# Designing a minibinder around an arginine

An arginine, long and positively charged, projects from a strand of an SH3 domain-containing protein from Pseudomonadaceae, with an aspartate and a histidine nearby. This protein was the target for a three-helix minibinder of 81 residues. Every structure and binding effect described here was predicted by computer, and none was measured in a lab.

Target sequence: MSISKSLLIAVLFFSTTCKAQCNLVNDEKISNPIKISESLYVVFGKAQLPEEGPSEENYQITLSTYNCITKKLIEFDRLHYLANPGRIAGATFINNPSKNGELLFIIQATEISNTATGVNYSSDYYNVRAYRKHNLEFNLENAQTNFFGAGGDIYDEKENTTTYHFPYKDIATIKKIITTRDYFDLVSGKTIKKEILQKTHLHAEPLESKSTNKYLVEGDLIELSDQTSGWCLAGYKNPRHGLIQGWINCQDIKNLFNN

Starting binder: MKKLTEKEQKEFLKKLLKLYLKRNGIDKKEFTEEELDYIIDIGLIALEEVMKYGSKGISMIEEKLFIVFDGVVEKIKKKRK

Backbone model:
């Protein structure tokens, strides 16, 4: 009887000690904390916005480090507020020193209204942020953040179809992209050579609404110099019209990000 | 590129809000001054964050801010009912 009571107490103490050490100040209704190391976590919180609305959604989602040794909580960013705080659609820490280094990816998804934007979204609006870890701090990494970008799927009523798909909605997609040679070349500022898969219109800006009357067709050879949000900045030498440059839907490019 | 002061940011947002209202056929007089200030204050938060990430053109900034304006205007209209 005494031995069994002593064993039970030891098991309970061991279990509670192991669990309690690093789970402070995270808002688990927003997302689970992200383990960076044994003593460092990224945690989620709320930052109050100006008090004007009756909605309990008048906040920004915050990102902070929590150091389990020092007990310091240090906010390093606040996520977009697009008339509501949105949600965390995905989050991951990548530790790959030979390729990516130490990167934190956060995907925010926000439900938006179609009424007055003039854009018929058929998905949430996604924002991807990338942060590079240096020691115990995270700093926004502009190159990767701009590469993955932001957007949502767009339905075109005249074509009766979705004409643009935002590609970076989940962590699995990001993990695949960051292993490809095309990704590393583009984020480092190199151009890459590709072939057009199917007819695609050039856009003046990396937006579905900015289509022009210029287009490329299957088999056209192009140079890509930039990518954001699934839009690719393409250059095409036309023998009769000279250099043609514009943004095209990356889906219309053969063998992109397939290394 | 060049950082804007808060005053310059508010002037930009007021111009952009005017464009938004015009494109959507909304009369500015449908809103109180307090409601217009609220729309601008929320727009300031969004503008600062859009500027952090760099823009591939003015229309990307406009798209994100129009999403914000539309959401705040919808909240204001729902509160009136």

The binder's second helix lay beside that arginine, Arg129, and its neighbors Asp77 and His80. Its third helix covered a hydrophobic patch that included Leu82, Ile112, Tyr121 and Tyr125.

Each mutant was made from the best design so far, called the template, and compared with it. All mutations were in the binder, and their contact partners belong to the target unless stated otherwise.

## The second helix and Arg129

Changing isoleucine 45 to valine, in the second helix, left predicted binding unchanged. Isoleucine had only grazed Leu49 and Gln60, and the shorter valine still brushed Gln60, so there was probably little to lose. The template stayed as it was.

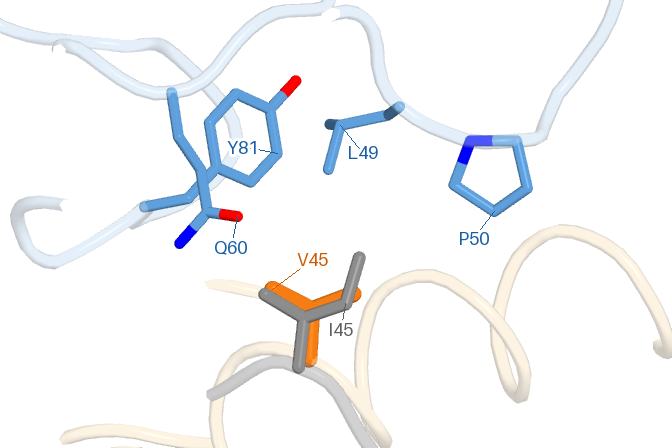
Isoleucine 45 to valine near Leu49 and Gln60, with the old side chain in gray, the new one in orange and target residues in blue. These views use one predicted model apiece and draw its polar contacts as dashes; the text goes by what most predictions agree on, which may be fewer bonds.

Tyrosine 53 to phenylalanine, paired with glycine 57 to arginine in the following loop, had no clear predicted effect and was not kept. Tyrosine had hydrogen-bonded to Asp77 and Arg129 and rested against Leu140 and Thr145. Phenylalanine, lacking the hydroxyl, kept only Thr145, while the new arginine lay against Pro206 and Trp247. Losses and gains may have canceled.

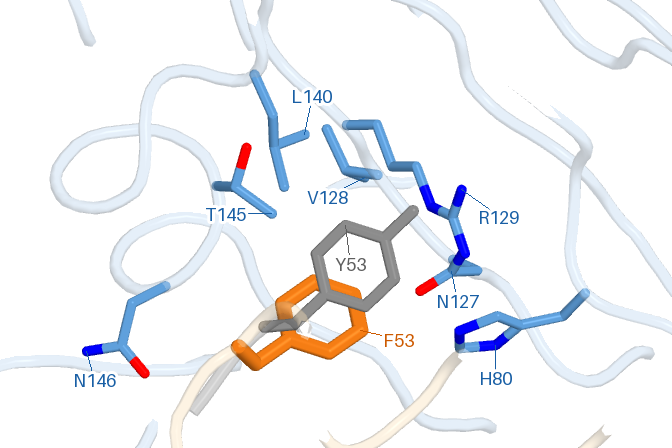
Tyrosine 53 to phenylalanine among His80, Arg129, Leu140 and Thr145.

With glutamate 49 to leucine, also in the second helix, predicted binding was again unchanged. Leucine stayed against His80 but gave up glutamate's hydrogen bonds to it and a salt bridge to Arg129. The contacts do not explain why this cost so little, and the mutation was set aside.

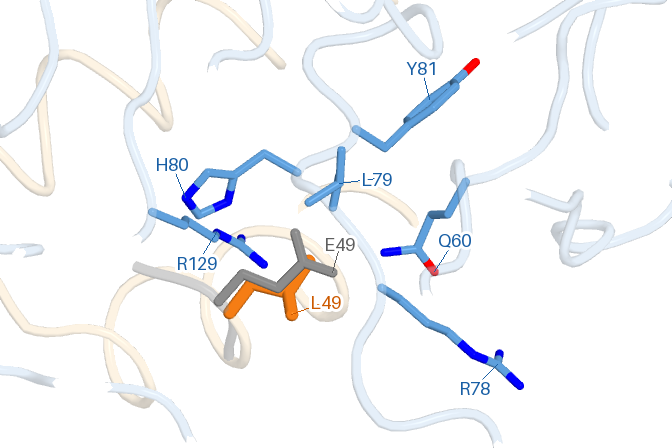
Glutamate 49 to leucine beside His80 and Arg129.

The mutant with tyrosine 53 to aspartate was predicted to bind far more tightly. Aspartate gave up the contacts with Asp77 and Leu140 but formed a salt bridge with Arg129 and a hydrogen bond to His80, while still touching Thr145. A short, negative side chain seemed to suit these partners much better than an aromatic ring. This mutant became the template.

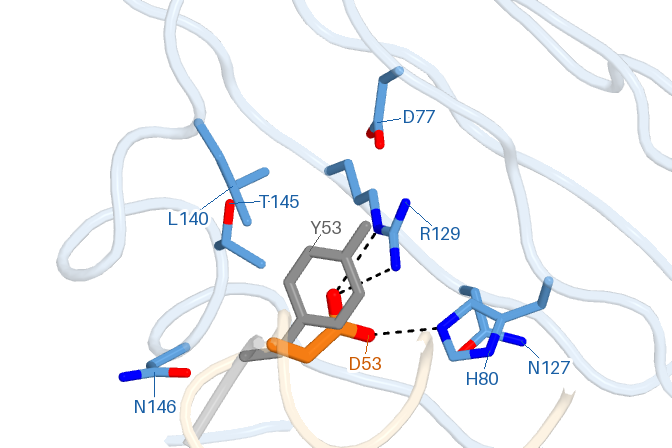
Tyrosine 53 to aspartate, with Asp77, His80, Arg129 and Thr145.

Taking aspartate 53 to alanine greatly reduced predicted binding. A methyl group could make neither the salt bridge nor the bond to His80, leaving just a backbone hydrogen bond to Asn146. This suggested that aspartate's advantage came from its carboxylate, beyond simply being small. Aspartate was retained.

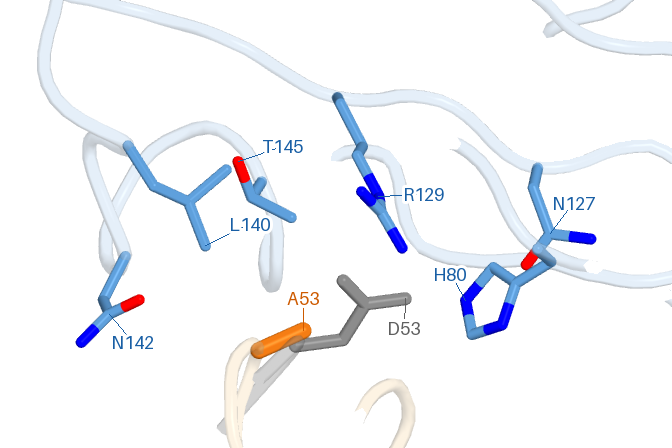
Aspartate 53 to alanine near His80, Arg129 and Thr145.

For lysine 52 to leucine in the second helix, together with glutamate 74 to tyrosine in the third, the predicted effect was strongly negative. Lysine had formed a salt bridge with Asp77, despite sitting near the like charge of Arg129, whereas glutamate had only skimmed Ser113. The mutant could not be placed reliably on the target, so its contacts are unknown. The lost bridge is a plausible cause, though either mutation could have been responsible, and both were dropped.

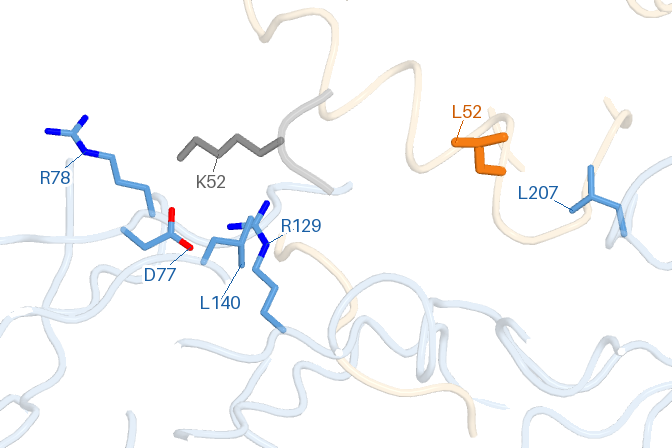
Lysine 52 to leucine near Asp77 and Arg129, with the mutant overlaid on the template's pose.

## Around Ala116 and His80

Tyrosine 20 to valine, in the first helix, made no appreciable difference to predicted binding and was not adopted. Both side chains leaned on Ala116, so the large ring appeared unnecessary there. The binder's Arg23 gained a hydrogen bond to the backbone of Ala116 as its Asn24 lost one.

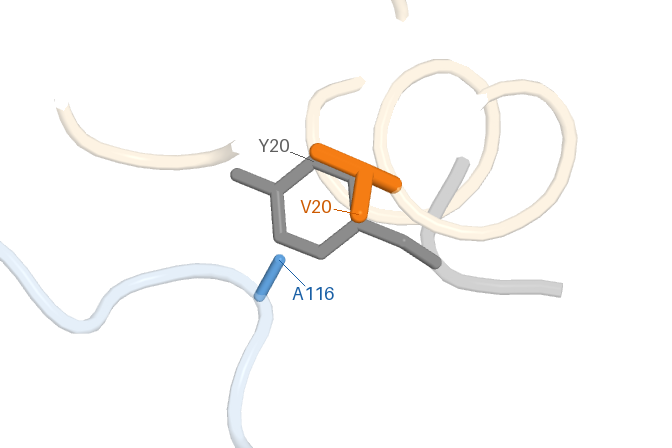
Tyrosine 20 to valine next to Ala116.

Predicted binding improved with glutamate 49 to asparagine. In this template, glutamate formed a salt bridge with Arg129 but also sat close to the negative Asp77. Neutral asparagine remained against His80 and hydrogen-bonded to Arg129. It probably relieved the repulsion while keeping a polar link, which leucine had not managed in the earlier template. The mutation was carried forward alongside Asp53.

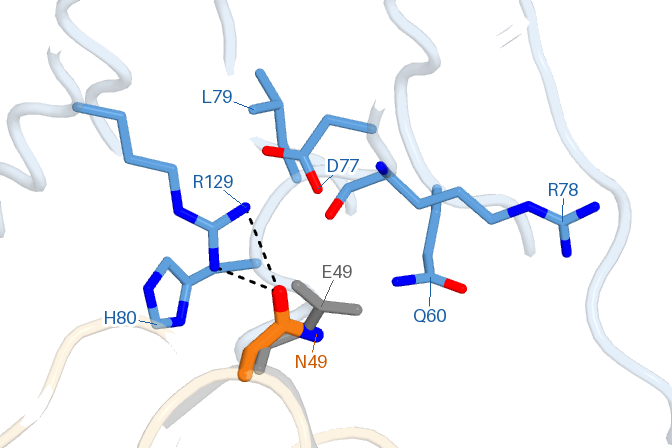
Glutamate 49 to asparagine among Asp77, His80 and Arg129.

## The third helix and the hydrophobic patch

Glycine 71 to lysine, in the third helix, gave weaker predicted binding and was discarded. Lysine pressed against Ala83, which glycine had scarcely reached. Meanwhile, the binder's Ile42 shifted from Tyr81 to Ala83, and its Asn49 lost the hydrogen bond to Arg129. The added bulk may have nudged the binder out of position.

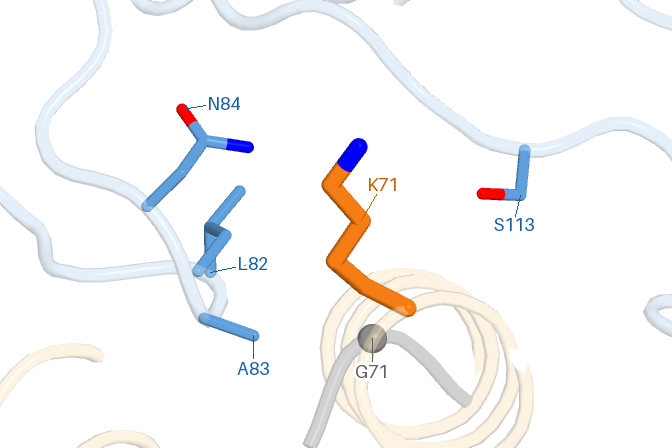
Glycine 71 to lysine beside Leu82, Ala83 and Asn84.

Combining glutamate 63 to tryptophan with isoleucine 67 to phenylalanine, on the same helix, left predicted binding about level. Tryptophan preserved a hydrogen bond to Tyr121 and reached Thr117 and Val119. Phenylalanine kept isoleucine's contacts with Ile112, Tyr121 and Tyr125, adding Leu82, Ala116 and Thr117. The patch accepted the rings, but the second helix lost some packing, perhaps offsetting any gain. The template stood.

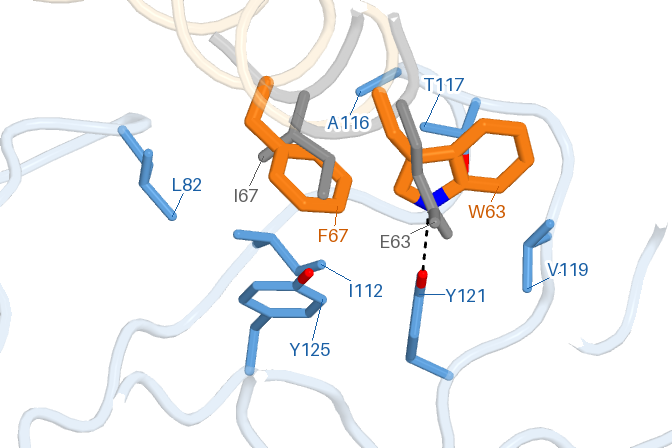
Glutamate 63 to tryptophan and isoleucine 67 to phenylalanine against Leu82, Ile112, Val119, Tyr121 and Tyr125.

## The charged cluster and neighboring loops

The mutant carrying lysine 52 to valine and, in the third helix, isoleucine 58 to asparagine was predicted to bind much more weakly. Lysine had paired with Asp77 and lain against Leu140, while isoleucine had been at the fringe of Glu205. Neither replacement made a lasting contact, and neither was kept. Suspicion again fell on the missing salt bridge, although the lysine was never changed alone.

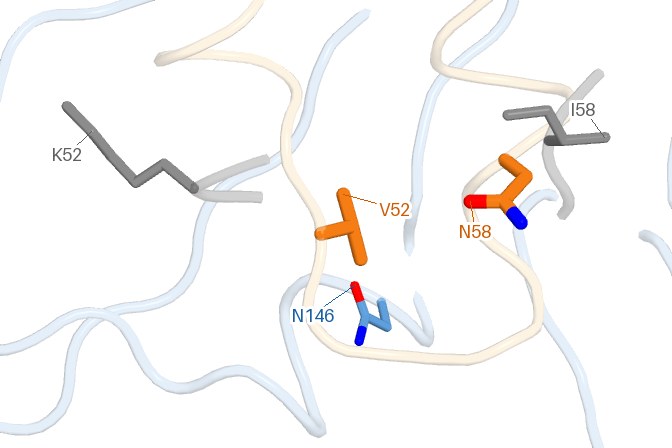
Lysine 52 to valine and isoleucine 58 to asparagine, shown with Asn146 and with the old binder overlaid on the new pose.

Arginine 23 to aspartate, in the first helix, plus aspartate 53 to tyrosine sharply reduced predicted binding, and the pair was rejected. Position 23 lost its faint contact with Ala116 and Thr117. Tyrosine hydrogen-bonded to Arg129 and reached Leu140, but lacked the salt bridge and the bond to His80. The earlier comparison of these two residues made position 53 the likelier cause.

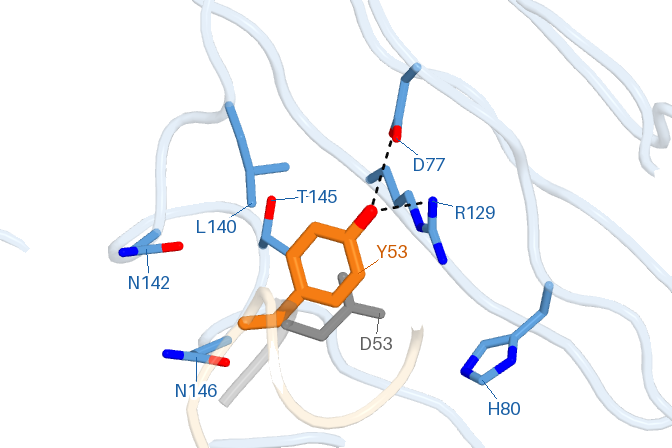
Aspartate 53 to tyrosine among His80, Arg129, Leu140 and Thr145.

With aspartate 53 to lysine and aspartate 70 to threonine, predicted binding was far weaker. Threonine, in the third helix, kept the contact with Ala116 and added Thr117. Lysine still touched Thr145 but lost both His80 and Arg129. A positive charge beside an arginine was the probable problem, though its effect was not isolated. Neither mutation was retained.

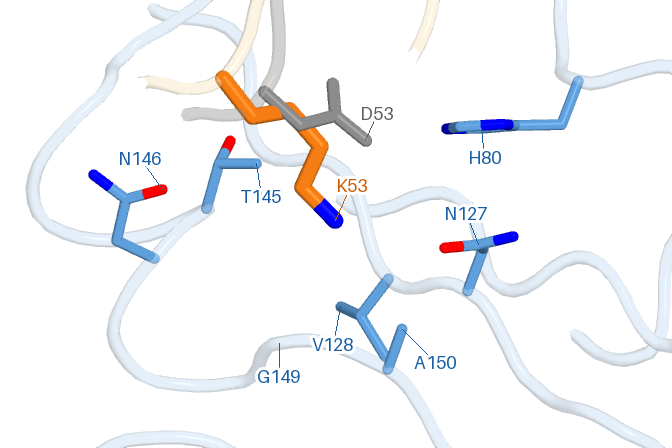
Aspartate 53 to lysine near His80, Thr145 and Asn146.

The predicted effect of asparagine 49 to methionine was negative. Methionine stretched along Arg78, Leu79 and His80 but made no hydrogen bond to Arg129. As with leucine, a nonpolar side chain apparently could not supply what the amide offered, so asparagine stayed.

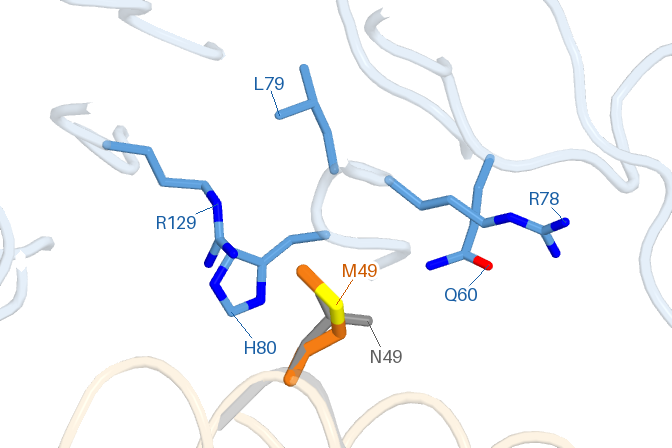
Asparagine 49 to methionine alongside Arg78, Leu79, His80 and Arg129.

Aspartate 41 to asparagine, in the second helix, with glycine 57 to serine in the loop gave stronger predicted binding. Aspartate had made no consistent contact, whereas asparagine hydrogen-bonded to Glu51. Serine bonded to Glu205, which glycine had only approached, and rested on Pro206. Both mutations offered a neutral hydrogen-bond donor to an acidic residue, but their shares of the gain could not be separated. Both entered the template.

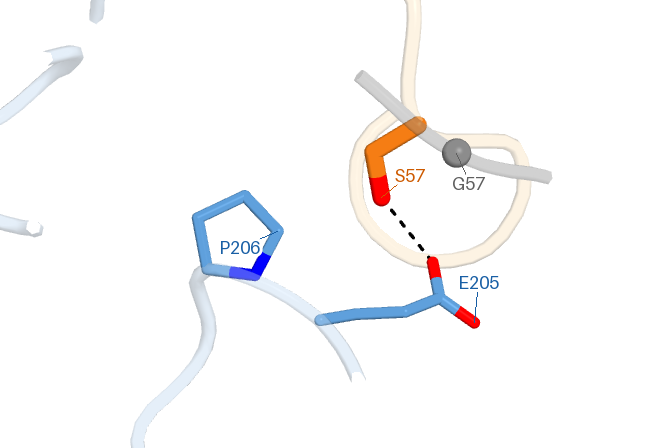
Glycine 57 to serine beside Glu205 and Pro206.

## What this target wants

That last mutant was the best design overall, differing from the start by Asn41, Asn49, Asp53 and Ser57. Its interface was modeled with confidence, and it was predicted to bind far more tightly than the starting binder.

Final binder: MKKLTEKEQKEFLKKLLKLYLKRNGIDKKEFTEEELDYIINIGLIALENVMKDGSKSISMIEEKLFIVFDGVVEKIKKKRK

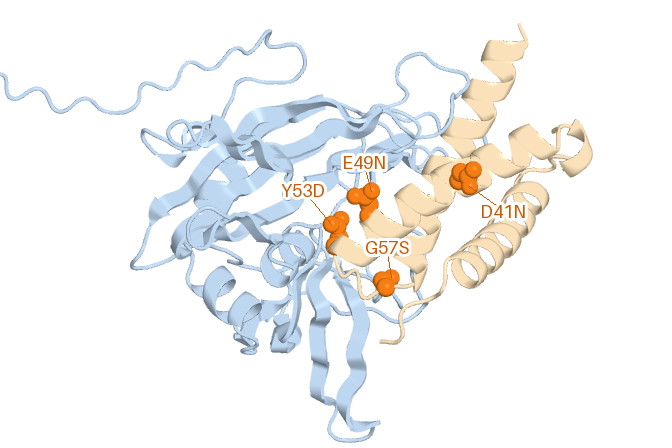
The final complex, with the target in pale blue, the binder in pale orange and the side chains that differ from the start as orange spheres.

The predictions most clearly favored aspartate at binder position 53, facing the target's Arg129 and His80. Position 49 did best with a neutral amide that could bond to Arg129 without repelling Asp77. Lysine at 52, paired with Asp77, looked worth preserving, and small neutral donors at 41 and 57 were favored together. On the third helix, hydrophobic residues at 67 and 68 covered the patch around Leu82 and Tyr125, though added aromatic bulk at 63 and 67 brought no predicted gain.

The predictions argued against alanine or tyrosine at 53, methionine at 49 and lysine at 71. Less certainly, because they came only in paired mutations, they also disfavored lysine at 53 and nonpolar residues at 52.